# Substitutions in a nanobody against a GntR-type domain

The target was an HTH gntR-type domain-containing protein from *Streptomyces hundungensis*, possibly a single domain of it.

Target sequence: MTPVTKRVRQRIVRGVWPAGTRLFLAPTARDLGLPMRDVKEAFIVLSREGLLTPARSSDAFRSWVVAVRDRAPAP

Starting nanobody: QVQLVESGGALVQPGGSLRLSCAASGFTSSMGIVRWYRQAPGKEREWVAGMIVRGNFISYEDSVKGRFTISRDDARNTVYLQMNSLKPEDTAVYYCNVGYNRDYWGQGTQVTVSS

Modelled complex:
């Protein structure tokens, strides 16, 4: 796991970004002081782990939502 | 419906131990972020410990490292906070938090550490 992925995961686990928070690649990379390509890779890794969900966006950059992908069970 | 119920809070002497429980219902996924927060009188709520269940990634606030241990019983959807070497400054209401499709909160359990 890369140091960038660890930093992003730490923010999520600490609740700096609660569930439902939308993260945009460029502003997030700027706020962390990290290259966008490294932050994008971290987002992809964390999406595979279910911590982020890629969301559609009308701008040039994708966004990710902090969320667990599964819903509550049916009755 | 998602529900979180904390238990295990008590009055203990300094140096004592407690185990807090957070029983979660309404979740079926092995995915999620579980956290413990605490709020002392007159202070803002602070993060204490967190766990990303799927990756078994665990993190602690610096002042509790080595004294507190977060754990989970996956079969029962229950999260624990084992608190050892308790100090008066650990006195607070402790809250369980689960990050799922949104943040869910329990109602809290009171821990009082007093000589």
């Amino acid at each position: 796991m890369t140091p960038v992925t660890k930093r992003v995961r730490q923010r999520i686990v600490r609740g700096v970004w609660p569930a439902g928070t939308r993260l945009f690649l460029a502003p997030t990379a700027r706020d962390l002081g990290l290259p966008m390509r490294d932050v994008k890779e971290a987002f992809i890794v964390l999406s595979r782990e279910g911590l982020l969900t890629p969301a559609r966006s009308s701008d040039a950059f994708r966004s990710w939502v902090v969320a667990v992908r599964d819903r509550a069970p049916a009755p | 419906q998602v529900q979180l119920v904390e238990s295990g809070g008590a009055l203990v002497q300094p140096g004592g131990s407690l185990r807090l429980s957070c029983a979660a219902s309404g979740f079926t996924s092995s995915m999620g972020i579980v956290r413990w927060y605490r709020q002392a009188p007159g202070k803002e709520r602070e993060w204490v410990a967190g766990m990303i269940v799927r990756g078994n990634f665990i993190s602690y606030e610096d002042s509790v490292k080595g004294r507190f241990t977060i754990s989970r019983d996956d079969a029962r959807n229950t999260v624990y906070l084992q608190m050892n070497s308790l100090k008066p400054e650990d006195t607070a209401v402790y809250y369980c938090n689960v990050g799922y499709n949104r943040d869910y909160w329990g109602q809290g359990t009171q821990v009082t550490v007093s000589s």

The site combined helical target residues (R9, Q10, I12, V13, R14 and E49) with loops carrying G15, P18, A19, L51 and V68 to P73. The nanobody's CDR1 and CDR2 met mainly the helices, while CDR3 met the loops. Numbering is sequential along each chain.

All structures were modelled, and every effect on binding was computed from them rather than measured. Each design was compared with the parent sequence, the best one up to that point.

## S59P

In CDR2, S59 hydrogen-bonded to target Q10. Proline here was expected to leave affinity about the same, and the parent sequence stayed. P59 packed against target V13 and the pose shifted: binder S30 gained a hydrogen bond to target D70, while Y100 lost its backbone bond to target V68. Gains and losses may have cancelled.

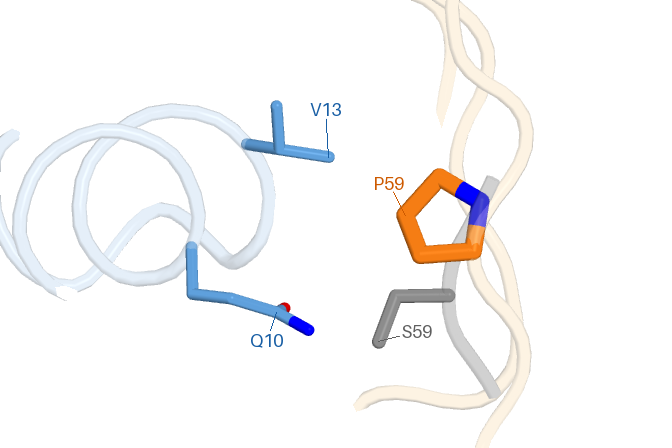
S59P near target Q10 and V13, with the old side chain gray, the new one orange and target residues blue. Here and below, any dashes link polar atoms that lie close in one sampled model; the text goes by what most predictions agree on, which may be fewer bonds.

## G50L

G50, also in CDR2, only grazed target V13. Leucine was expected to reduce affinity sharply and was dropped. No reliable pose emerged, perhaps because a side chain here crowded the target helix.

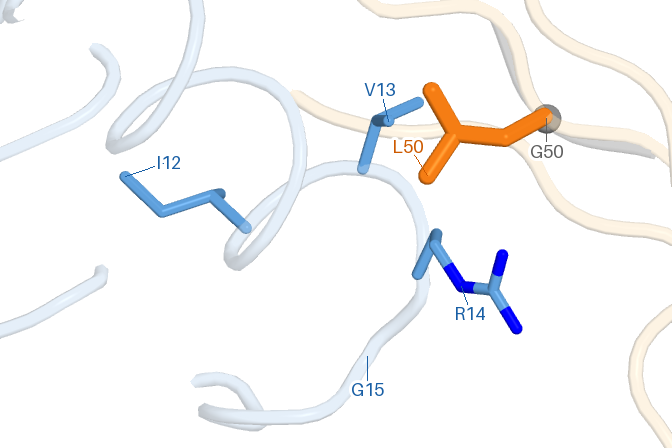
G50L laid onto the earlier pose, with target I12, V13, R14 and G15.

## G32Y + F57K

G32 in CDR1 brushed target V68, and F57 in CDR2 lay against target R9 and V13. The pair was expected to hurt and was not kept. Its placement was uncertain. Tyrosine may have been too bulky, or lysine may have brought unwelcome positive charge near target R9.

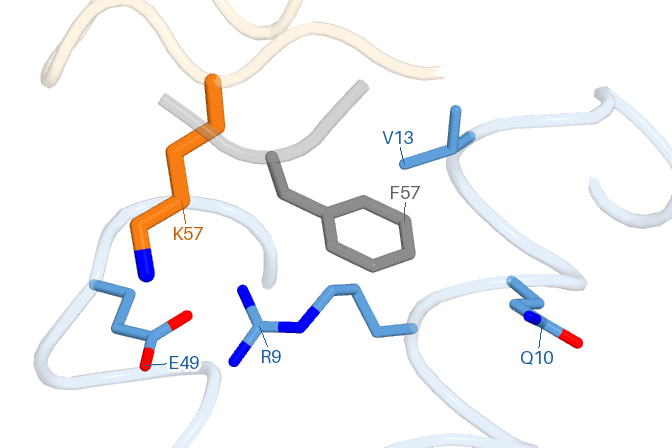
F57K with target R9, Q10, V13 and E49.

## R35N + R54S

R35 in CDR1 hydrogen-bonded to the backbone of target I12 and V13, while R54 in CDR2 rested on target E49. A large loss of affinity was expected, so both arginines stayed. The complex could not be modelled convincingly. The shorter replacements probably lacked the reach for those contacts, though their effects could not be separated.

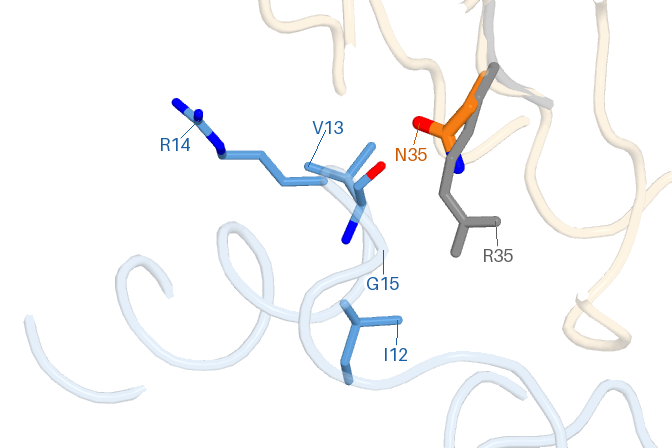
R35N laid onto the earlier pose, with target I12, V13, R14 and G15.

## I33R + I52R

I33 in CDR1 and I52 in CDR2 both packed against target V13 and L51, also reaching target I12 and R9, respectively. The arginines were expected to hurt badly and were discarded. No dependable pose was found, plausibly because burying charge against this hydrophobic patch was costly.

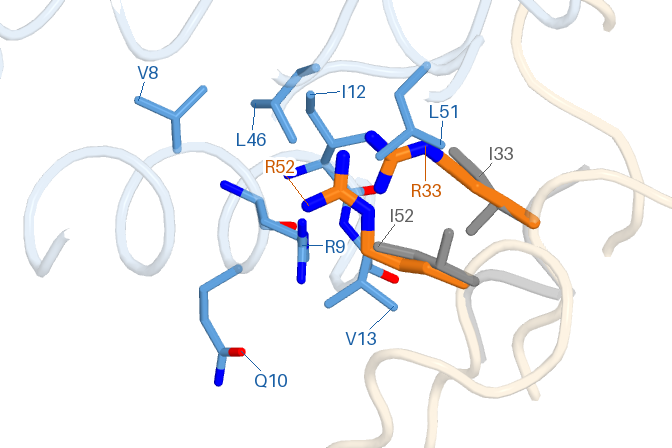
I33R + I52R laid onto the earlier pose, with target residues including I12, V13 and L51.

## I52T + R102F

I52 covered target R9, V13 and L51, whereas R102 in CDR3 only skimmed target A19. This design was expected to reduce affinity greatly and was set aside. Its binding mode was unresolved. Smaller, polar threonine may have covered the patch poorly, but R102F could also have contributed.

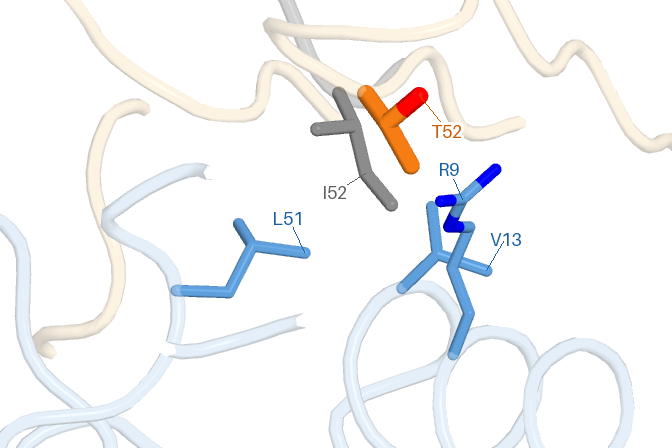
I52T laid onto the earlier pose, with target R9, V13 and L51.

## G55L + S59L

G55 in CDR2 had no consistent target contact, and S59 bonded to target Q10. The leucines were expected to enhance affinity, and this design became the parent sequence. L55 packed against target E49 and L59 against target Q10 and R14, although binder I33 lost its hydrophobic contacts. Long polar side chains have nonpolar stems, and covering these may explain the joint gain.

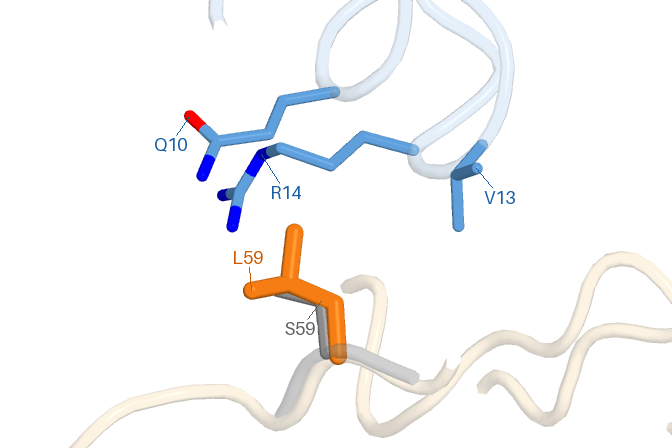
S59L with target Q10, V13 and R14.

## G50D

Aspartate replaced G50, which lightly touched target V13. It was expected to hurt severely, so glycine remained. The model gave no trustworthy pose. Since nonpolar leucine had fared similarly, lack of room seemed a likelier cause than charge alone.

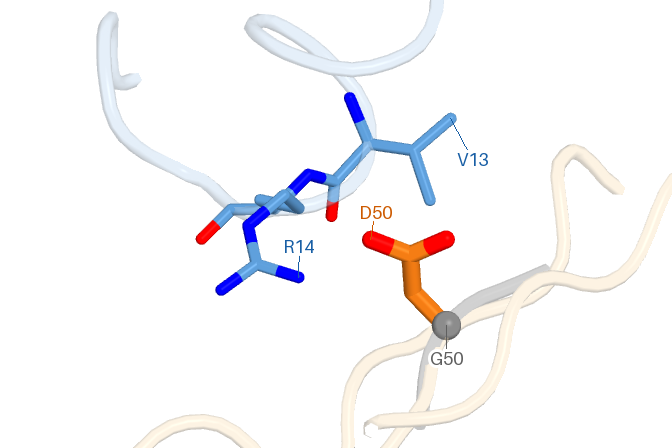
G50D laid onto the earlier pose, with target V13 and R14.

## R54D

In the parent sequence, R54 hydrogen-bonded to the backbone of target E49. Reversing the charge was expected to reduce affinity and was not adopted. D54 made no lasting contact, and binder D103 lost its packing on target P18. Aspartate is short, cannot donate that bond when charged, and may have been repelled by target E49.

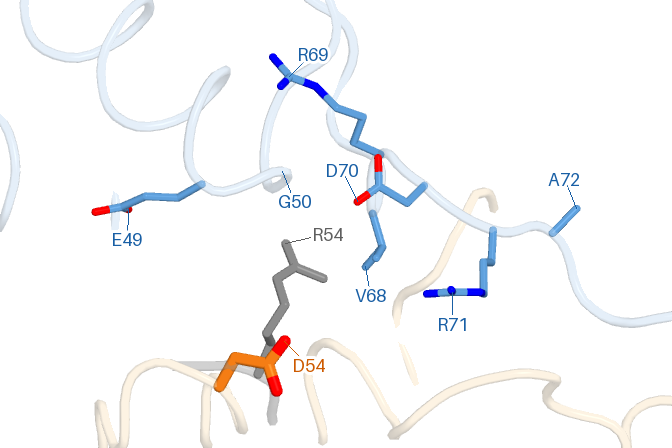
R54D with target residues including E49, R69 and D70.

## N101G + D103E

In CDR3, N101 grazed target A19 and G20, while D103 packed on target P18 and bonded to the target A19 backbone. Little change in affinity was expected, and neither substitution was carried forward here. E103 kept those contacts and added packing on target A19, but binder Y100 lost its backbone bond to target V68. Glycine may have loosened the loop.

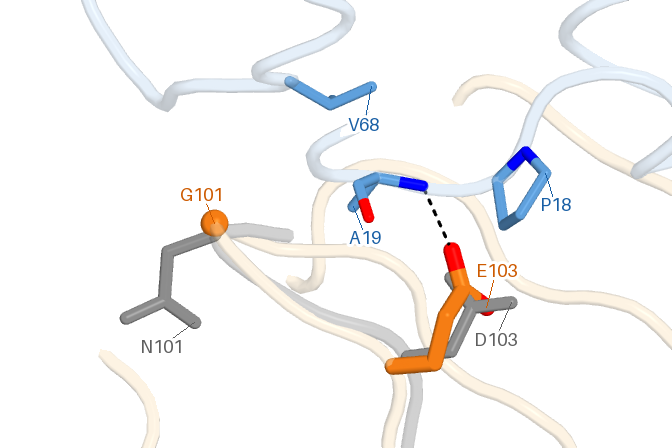
N101G + D103E with target P18, A19 and V68.

## G50F

Phenylalanine took the place of G50, at the edge of target V13. Affinity was expected to fall steeply, and the design was dropped. Again the pose was unreliable, consistent with a space too tight for a ring.

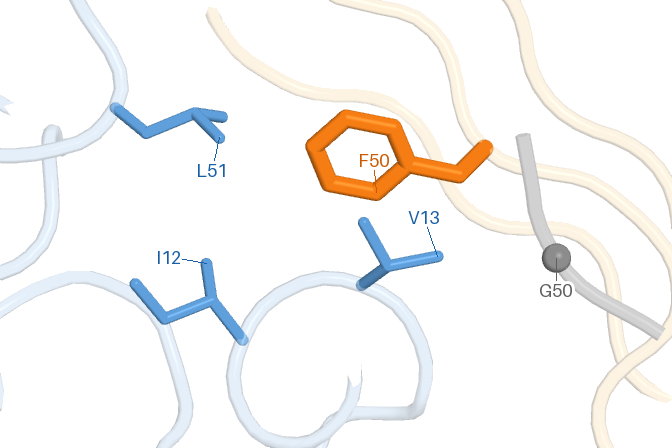
G50F with target I12, V13 and L51.

## D103E

D103, against target P18 and the A19 backbone, was now changed alone. Glutamate was expected to help, giving a new parent sequence. E103 made the same contacts, and framework Y37 lost its bond to the target R14 backbone, so the contacts did not explain the gain. The result suggested that N101G had offset this benefit earlier.

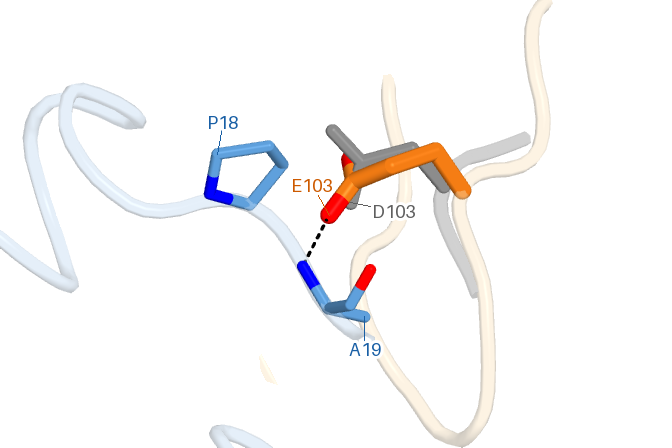
D103E with target P18 and A19.

## R35Y

R35 bonded to the backbone of target I12 and V13 and packed against target V13 and G15. Tyrosine was expected to reduce affinity drastically, and arginine was retained. No convincing pose resulted. Arginine can donate hydrogen bonds to exposed carbonyls at a helix end, an arrangement that neither tyrosine nor asparagine seemed able to reproduce.

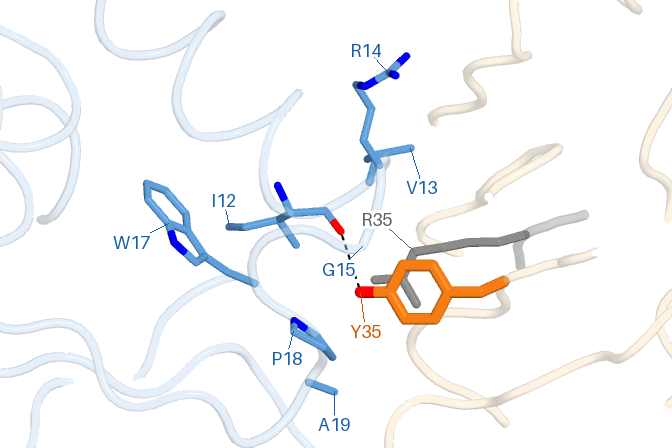
R35Y with target residues including I12, V13, R14 and G15.

## E103I

E103 lay against target P18 and bonded to the target A19 backbone. Isoleucine was expected to hurt and was not kept. I103 had no stable target contact, although binder Y100 gained packing on target R69. The position probably needed a hydrogen-bond acceptor, which aspartate and glutamate both supplied.

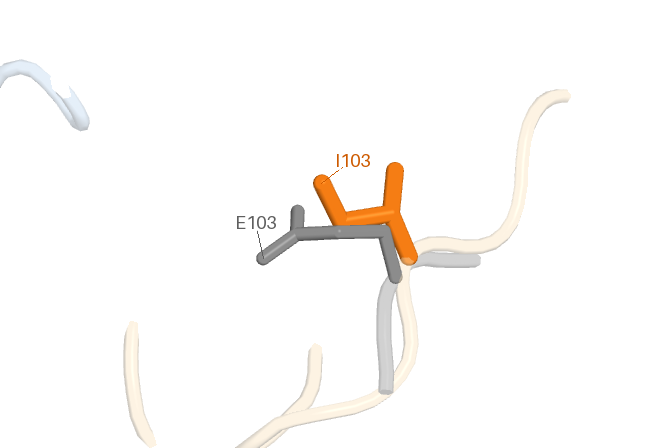
E103I with the old binder laid onto the new pose, and no target residue close enough to draw.

## F57Y + G99A

F57 packed against target R9 and V13, and G99 in CDR3 brushed target V68. Together the substitutions were expected to enhance affinity, and both entered the parent sequence. Y57 preserved the ring's contacts, while A99 lightly touched target A19 as well as V68. Alanine may have steadied CDR3, or the hydroxyl may have suited the polar surroundings, but neither was tested alone.

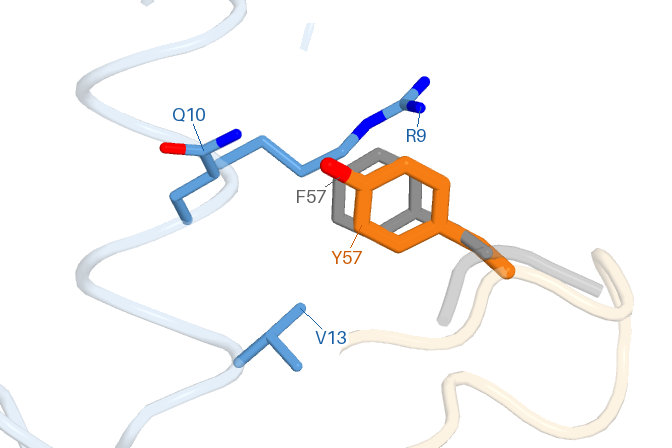
F57Y with target R9, Q10 and V13.

## G32A + G50A

G32 and G50 made glancing contact with target V68 and V13, respectively. The alanines were expected to reduce affinity, so both glycines stayed. A50 and binder I33 now packed on target V13, while R35 shifted its packing from target V13 to R14. Even a methyl group at 50 may have disturbed the fit, though G32A could have shared responsibility.

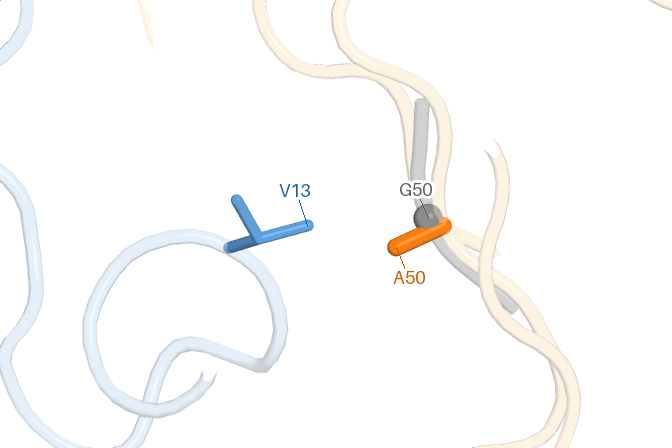
G50A with target V13.

## L55I + L59S

By now L55 only skimmed target R9 and E49, while L59 packed against target Q10 and V13. This design was expected to hurt, and the leucines remained. I55 stayed marginal, and both S59 and binder Y57 hydrogen-bonded to target Q10. Those bonds may not have repaid the lost leucine packing, although L55I could also have mattered.

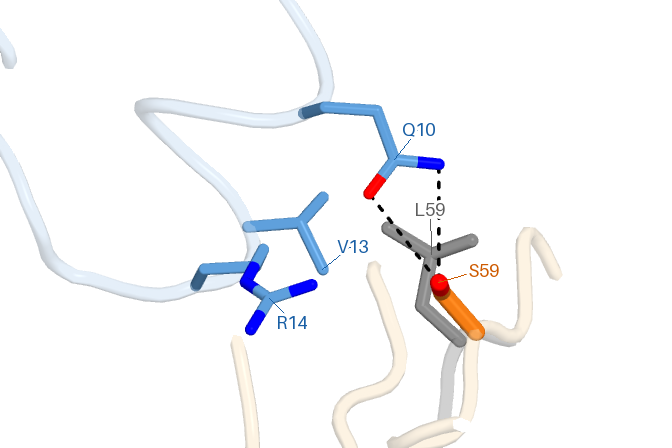
L59S with target Q10, V13 and R14.

## The resulting nanobody

The best design carried G55L + F57Y + S59L + G99A + D103E. It was expected to enhance affinity greatly over the starting nanobody, with moderate confidence in the modelled interface.

Final sequence: QVQLVESGGALVQPGGSLRLSCAASGFTSSMGIVRWYRQAPGKEREWVAGMIVRLNYILYEDSVKGRFTISRDDARNTVYLQMNSLKPEDTAVYYCNVAYNREYWGQGTQVTVSS

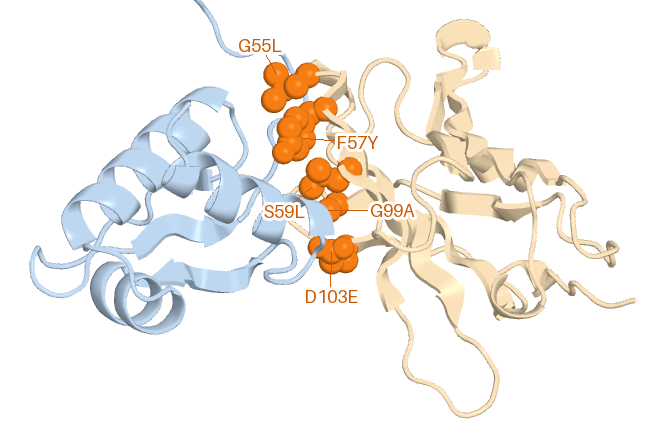
The whole final complex, with the target pale blue, the binder pale orange and side chains that differ from the start as orange spheres.

## What this target wants from a binder

The predictions favored nonpolar and aromatic cover around target V13: binder I52 against target R9, V13 and L51, Y57 against target R9 and V13, and L59 against target Q10 and V13. Framework W47 rested on target R14, and I33 ended up against target V68. Evidence for L55, Y57, L59 and A99 came only from paired substitutions.

They also favored side chains able to reach the target's backbone. Binder R35 bonded to target I12 and V13, R54 to target E49 and R69, and E103 to target A19, where glutamate was preferred over aspartate. Y100 added a backbone-to-backbone bond with target V68.

The clearest things to avoid, by these predictions, were replacing binder G50 or R35, putting an acid at 54, and putting a hydrophobic residue such as isoleucine at 103. Paired substitutions also argued against charge or polarity at 33 and 52.